Q: The target is the phosphotransferase system EIIB component type 2/3 domain-containing protein from Erysipelotrichaceae.

Target sequence: MKKIILLCIHGMSAHLIAQKLQEALPETEIISMGIEQLAINDEISQILLAPQIRYCENELKNTYPNILIQVISMDNYASMDVMGIIEECKI

Starting nanobody, numbered sequentially along the chain: QVQLQESGGGLVQAGGSLRLSCVASGRSVSNDFMVWFRQAPGKERKFVAAIKGRETDYAESVKGRFTISRDNAKNTVHLQMNSLKPEDTAVYYCHSARLPTFTSYWGKGTQVTVSS

The predicted pose of the binder on its target:
């Protein structure tokens, strides 16, 4: 089963977005996590960054070169545009 | 293990300036991402500015008005806030994060209130 992390600073918006993504992607496991709780294993294929933590993007790419790191745009995040997020982040 | 203490908040009129400080203790934070967030009542905590090494990043709403800087000798990060607006009113939090262990810490926050 493919696993995707939505990385955030713990907000209702991140939880709701992860729930909506999970509904749209029933064959993919969507896990929301705070930045303090990040745990990587071999099953993680992608990390989506909430726009509020985009400052971590380059360091995460350097640390985990085999994981696709994508920042969700503020527009798609604020509107909870699940299909836009899927397209933007190449899920 | 790291304690962060913010200071420099207060009440200021629109157009005014404030300088926030965040002093870290427990260990050096010179290799951490040091980040300012702010939280207005009833809203989610939002990114303001970050610094790691020489690299800085700013939220679009504060770019050109706020400047983040660090003084590694004092284990301190500053946020210079100029041209303050009422919408800048929030509790400002200092945040320290280090990858890959992703250990992070938060300060208790300092209130900034901008009146018109």
């Amino acid at each position: 089963m493919k696993k995707i992390i939505l990385l955030c600073i713990h907000g209702m918006s991140a939880h709701l977005i992860a729930q909506k993504l999970q509904e749209a992607l029933p064959e993919t496991e969507i896990i929301s996590m705070g930045i303090e709780q990040l745990a990587i294993n071999d099953e993680i294929s992608q990390i989506l960054l909430a726009p509020q933590i985009r400052y971590c993007e380059n360091e995460l790419k350097n640390t985990y070169p085999n994981i696709l790191i994508q920042v969700i745009s503020m527009d798609n995040y604020a509107s909870m545009d699940v299909m836009g997020i899927i397209e933007e982040c190449k899920i | 293990q790291v304690q962060l203490q913010e200071s420099g908040g207060g009440l200021v009129q629109a157009g005014g300036s404030l300088r926030l400080s965040c002093v870290a203790s427990g260990r050096s934070v010179s290799n951490d991402f040091m980040v300012w967030f702010r939280q207005a009542p009833g809203k989610e905590r939002k990114f303001v500015a970050a610094i790691k090494g020489r690299e800085t990043d700013y939220a679009e709403s504060v770019k050109g008005r706020f400047t983040i800087s660090r003084d590694n000798a004092k284990n301190t990060v500053h946020l210079q806030m100029n041209s303050l607006k009422p919408e800048d009113t929030a509790v400002y939090y200092c945040h320290s994060a280090r990858l890959p262990t992703f250990t992070s810490y938060w300060g208790k926050g300092t209130q900034v209130t901008v009146s018109s």

A: The structures and outcomes here all come from computational predictions of the interface, not from measurements.

Q: What does Asp57Tyr do to the nanobody's binding?

A: It is predicted to enhance binding, and becomes the current lead. In CDR2, Asp57 forms a salt bridge with target Arg54, whereas tyrosine rests against target Tyr55. The binder's Phe47 also gains a backbone hydrogen bond to target Gln52. These gains may offset the lost charge pair.

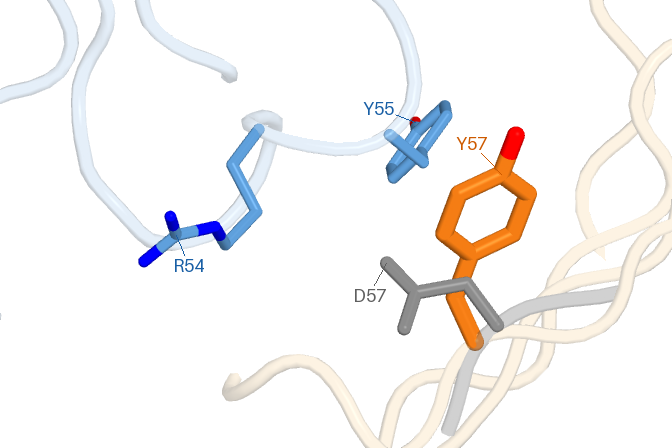
Asp57Tyr beside target Arg54 and Tyr55, with the old side chain gray, the new one orange and target residues blue. The close-ups each come from a single predicted structure, whose polar contacts are dashed; the text follows the consensus of the predictions, so the two can differ.

Q: Is Ala50Val an improvement over the current lead?

A: No, it's a large predicted step backward. Ala50 in CDR2 touches target Tyr55, and with valine the complex has no reliable placement. This lead may accommodate the branched side chain poorly, but there are no contacts to confirm that.

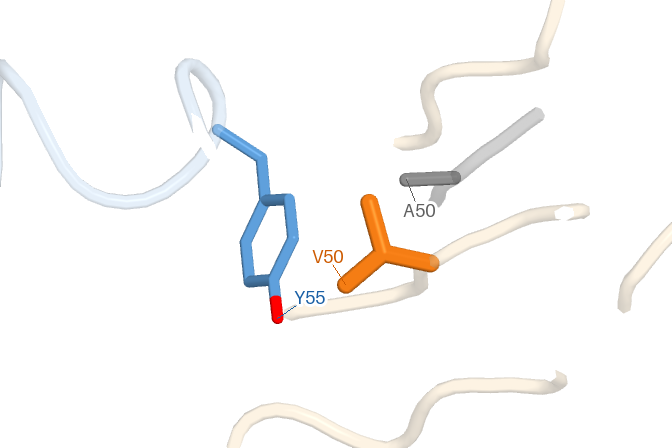
Ala50Val with target Tyr55.

Q: Say whether Leu99Phe + Ser104Phe raises binding.

A: It does in the prediction, and both CDR3 changes are kept. Leu99 touches target Glu59, while phenylalanine also reaches Ile35 and Cys56. Ser104 only grazes target Glu36, while its replacement lies against Ile35 and Glu36. The binder's Phe102 adds contact with target Tyr64. The rings plausibly cover more nonpolar surface, though neither change can take the credit alone.

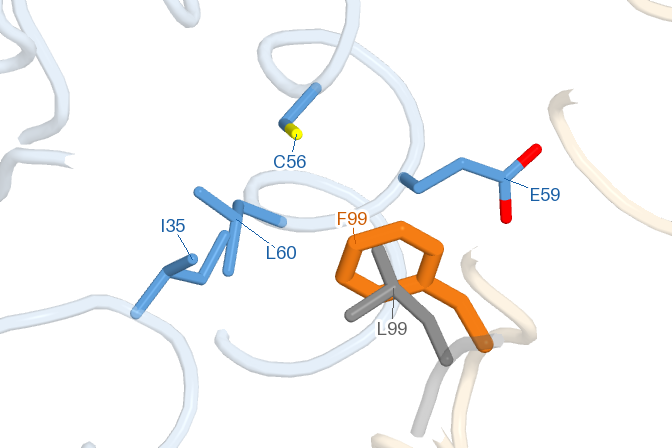
Leu99Phe with target Ile35, Cys56, Glu59 and Leu60.

Q: Is the Phe33Leu variant a weaker or stronger partner?

A: Much weaker, the model suggests. Phe33 in CDR1 lies against target Tyr55 and Glu59, and the leucine variant finds no dependable binding position. Leucine is still hydrophobic, so the flat ring may be what matters.

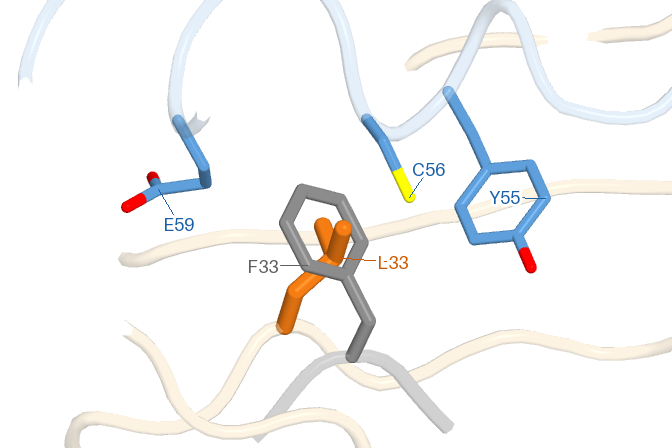
Phe33Leu with target Tyr55, Cys56 and Glu59.

Q: Explain what Phe33Ala does to binding.

A: It sharply impairs predicted binding. Alanine still touches target Tyr55 but no longer reaches Glu59. The binder's Lys52 now leans on Glu59, and its Phe47 loses the hydrogen bond to target Gln52. A methyl group probably leaves too much of the ring's space empty.

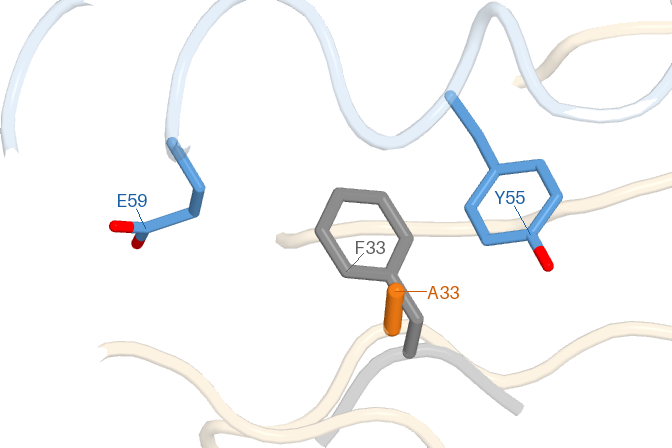
Phe33Ala with target Tyr55 and Glu59.

Q: Does Phe99Tyr + Phe104Tyr improve on the current lead?

A: No, it's predicted to be far worse. Phe99 covers target Ile35, Cys56 and Glu59, and Phe104 covers Ile35 and Glu36. With tyrosines, the model cannot place the binder with confidence. Burying a hydroxyl without a partner is costly, which could apply at either position.

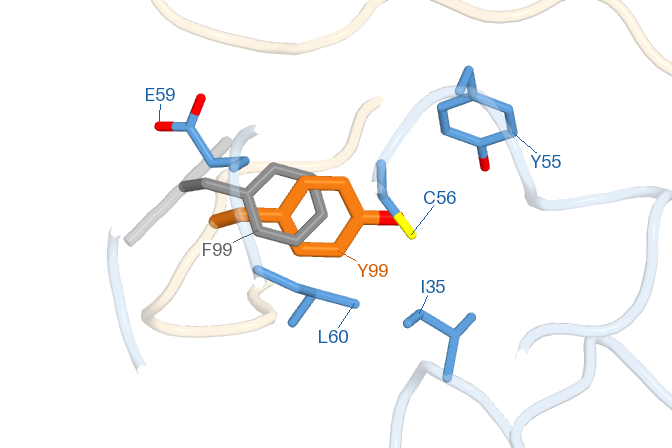
Phe99Tyr with target Ile35, Tyr55, Cys56, Glu59 and Leu60.

Q: Does Pro100Leu raise binding?

A: It doesn't; it lowers predicted binding. Pro100 in CDR3 just brushes target Thr63, and leucine makes no lasting contact. The binder's Phe37 gains contact with target Tyr55, but its Phe102 loses target Leu60. Proline restricts the backbone, so it may help hold the neighboring rings in place.

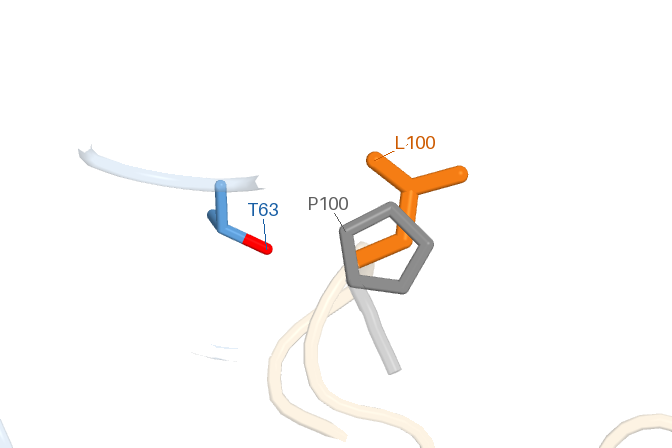
Pro100Leu with target Thr63.

Q: Does Lys52Gln make a weaker or stronger partner?

A: Weaker, by the prediction. Lys52 in CDR2 forms a salt bridge with target Glu59, which glutamine reduces to a hydrogen bond. The binder's Phe37 picks up target Tyr55, apparently without compensating. A positive charge seems preferable near this acidic residue.

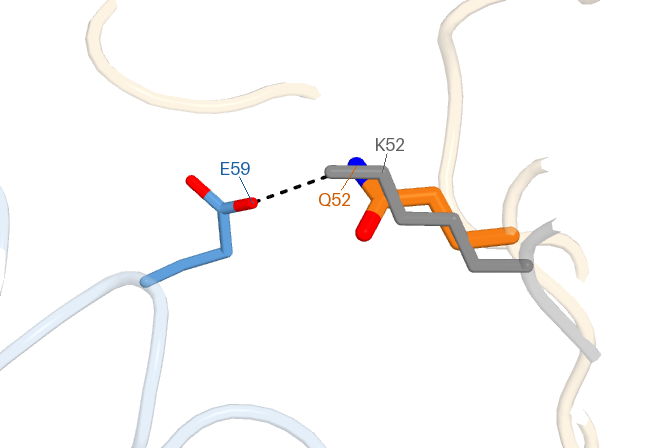
Lys52Gln with target Glu59.

Q: What does Phe99Trp + Phe102Ile do to binding?

A: It is expected to impair binding severely. The lead has Phe99 against target Ile35, Cys56 and Glu59, and Phe102 against Leu38, Leu60, Thr63 and Tyr64. The variant yields no trustworthy complex. Tryptophan may be too bulky, or isoleucine too small to span its patch; this trial cannot separate the two.

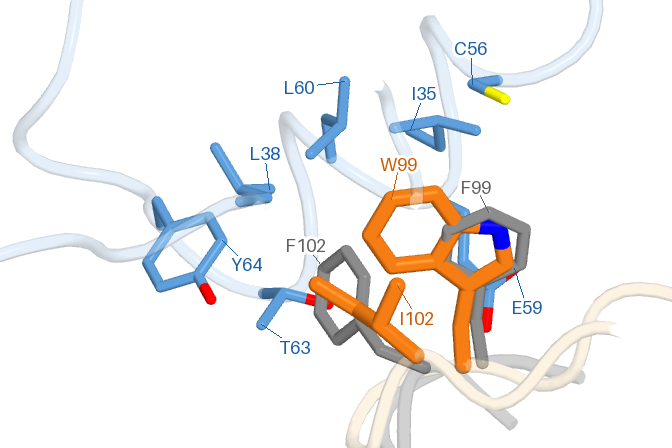
Phe99Trp + Phe102Ile with target Ile35, Leu38, Cys56, Glu59, Leu60, Thr63 and Tyr64.

Q: Is Val35Met + Phe99Leu an improvement?

A: No, it's a major predicted setback, with no reliable docking arrangement. In the lead, CDR1's Val35 touches target Tyr55, and Phe99 reaches target Ile35, Cys56 and Glu59. The starting design docks with Leu99, so crowding by methionine is a possibility, but that change is not isolated.

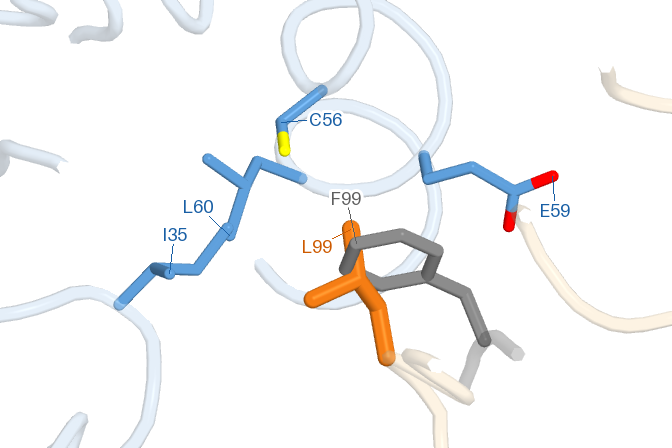
Phe99Leu with target Ile35, Cys56, Glu59 and Leu60.

Q: Say whether Ala50Val + Gly53Asn raises binding.

A: It does, according to the model, and this becomes the current lead. Valine touches target Tyr55 as alanine does, and neither residue at CDR2 position 53 has a steady target contact. The binder's Lys52 loses its salt bridge to target Glu59, and its Tyr57 leaves target Tyr55, so the contacts don't explain the gain. Valine's earlier failure apparently depends on context: both Asn53 and the added CDR3 rings are new since then.

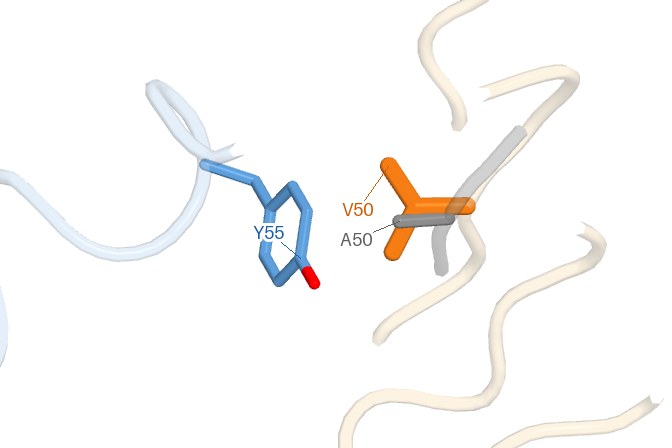
Ala50Val with target Tyr55.

Q: On this lead, is Phe33Leu weaker or stronger?

A: Much weaker again in the prediction. Leucine keeps the ring's contacts with target Tyr55 and Glu59. The binder's Lys52 regains its salt bridge, and its His95 hydrogen-bonds to target Tyr55. However, Phe47 loses its bond to target Gln52, and Phe99 shifts from target Ile35 to Leu60. The ring at 33 may help seat the rest of the interface.

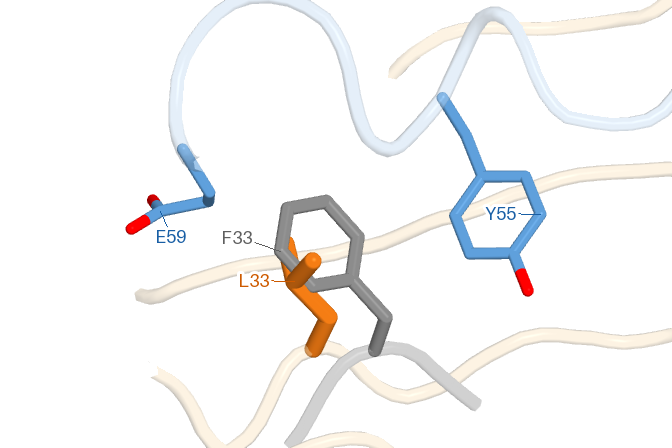
Phe33Leu with target Tyr55 and Glu59.

Q: Explain what Phe33Leu + Phe102Met does to binding.

A: It greatly impairs modelled binding. Leu33 touches target Cys56 as well as Tyr55 and Glu59, while Met102 keeps target Leu38 and Leu60 but gives up Thr63 and Tyr64. The binder's Lys52, Phe47 and Phe99 shift much as before. Phe33Leu alone already fares badly, so methionine's own effect is uncertain, though it covers less of the patch.

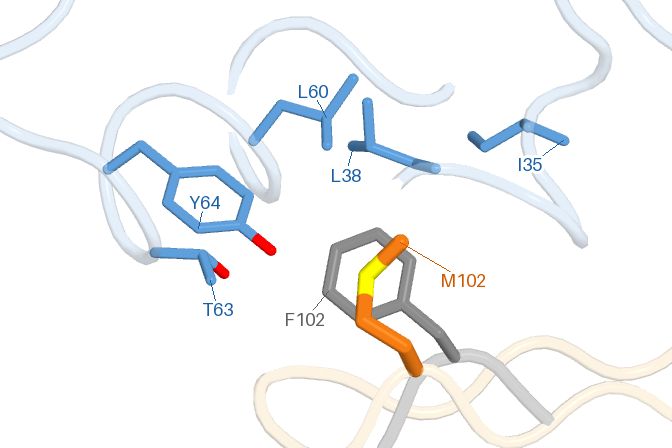
Phe102Met with target Ile35, Leu38, Leu60, Thr63 and Tyr64.

Q: Is Tyr57Asp + Thr103Glu an improvement over the current lead?

A: Yes, a predicted improvement, and both changes are kept. Tyr57 by now rests against target Arg54. Aspartate restores the salt bridge there, and the binder's Tyr58 gains a backbone hydrogen bond to the same arginine. CDR3 position 103 has no stable target contact before or after. The charge pair is a plausible reason, but the changes come together, and tyrosine fares better in the starting background.

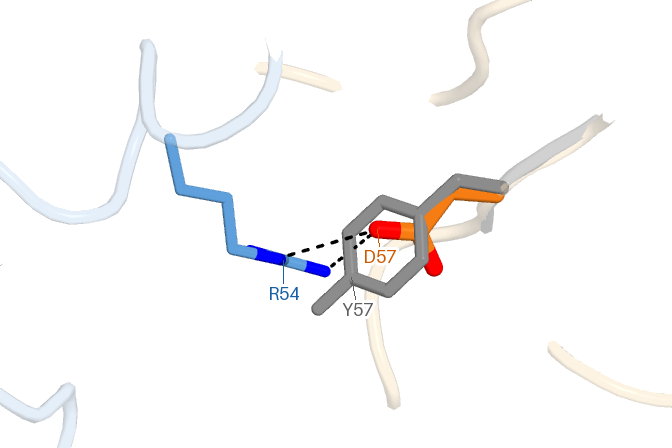
Tyr57Asp with target Arg54.

Q: Does Val50Asp + His95Tyr raise binding?

A: It doesn't; predicted binding falls steeply, and no convincing complex emerges. Val50 sits against target Tyr55, while His95 in CDR3 lightly touches target Ile9, Glu36 and Tyr55. Aspartate could bury a charge against the target's ring, or the larger tyrosine could crowd the interface.

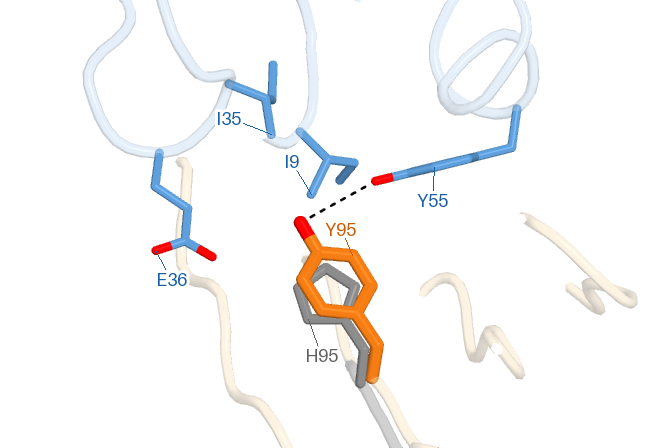
His95Tyr with target Ile9, Ile35, Glu36 and Tyr55.

Q: Is Thr101Ser + Phe102Asp a weaker or stronger partner?

A: Far weaker, the prediction suggests, with no dependable placement. Thr101 in CDR3 has no persistent target contact, whereas Phe102 spans target Leu38, Leu60, Thr63 and Tyr64. Putting a short, charged side chain on that largely nonpolar patch is the likelier cause, though it isn't tested alone.

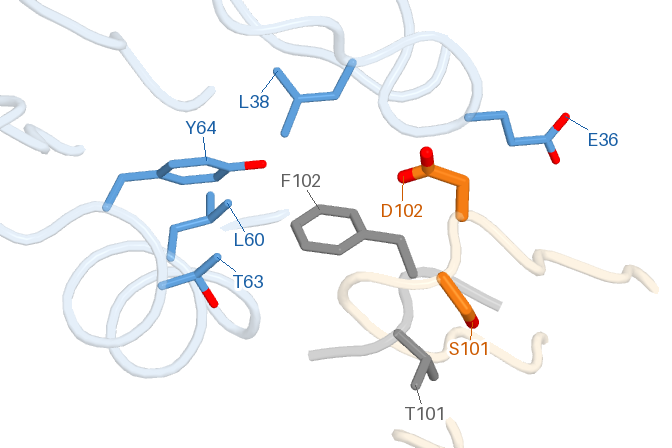
Thr101Ser + Phe102Asp with target Glu36, Leu38, Leu60, Thr63 and Tyr64.

Q: Which design is best overall?

A: The lead from the Tyr57Asp + Thr103Glu trial, which has a confidently modelled interface and is predicted to bind far better than the start. With position 57 back to aspartate, its net changes are Ala50Val + Gly53Asn + Leu99Phe + Thr103Glu + Ser104Phe.

Final sequence: QVQLQESGGGLVQAGGSLRLSCVASGRSVSNDFMVWFRQAPGKERKFVAVIKNRETDYAESVKGRFTISRDNAKNTVHLQMNSLKPEDTAVYYCHSARFPTFEFYWGKGTQVTVSS

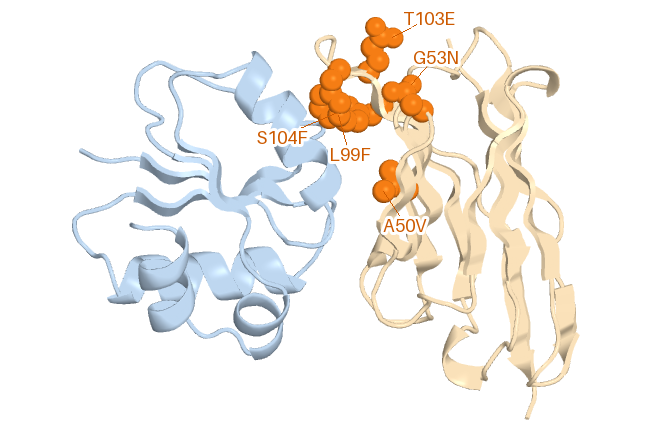
The final complex, with the target pale blue, the binder pale orange and side chains that differ from the start as orange spheres.

Q: What does this target want from a binder?

A: The predictions favor a hydrophobic cradle around target Tyr55, built from the binder's Phe33, Val35, Phe47, Val50 and Phe37. They also favor phenylalanines in CDR3: Phe99 and Phe104 over target Ile35, and Phe102 across target Leu38, Leu60, Thr63 and Tyr64, perhaps braced by Pro100.

Polar contacts complete the interface. The binder's Asp57 and the backbone of Tyr58 engage target Arg54, though tyrosine at 57 can also serve. In the framework, Glu44 hydrogen-bonds to target Ser13 and Trp106 to target Glu36, both untested by any change. Lysine is preferred to glutamine at 52, although its salt bridge is absent from the final model.

The clearest thing to avoid is shrinking Phe33. Judging from paired changes, the predictions also discourage charges at 50 or 102, and any replacement tried for the CDR3 phenylalanines. At 50 and 57, the favored side chain appears to depend on the rest of the binder.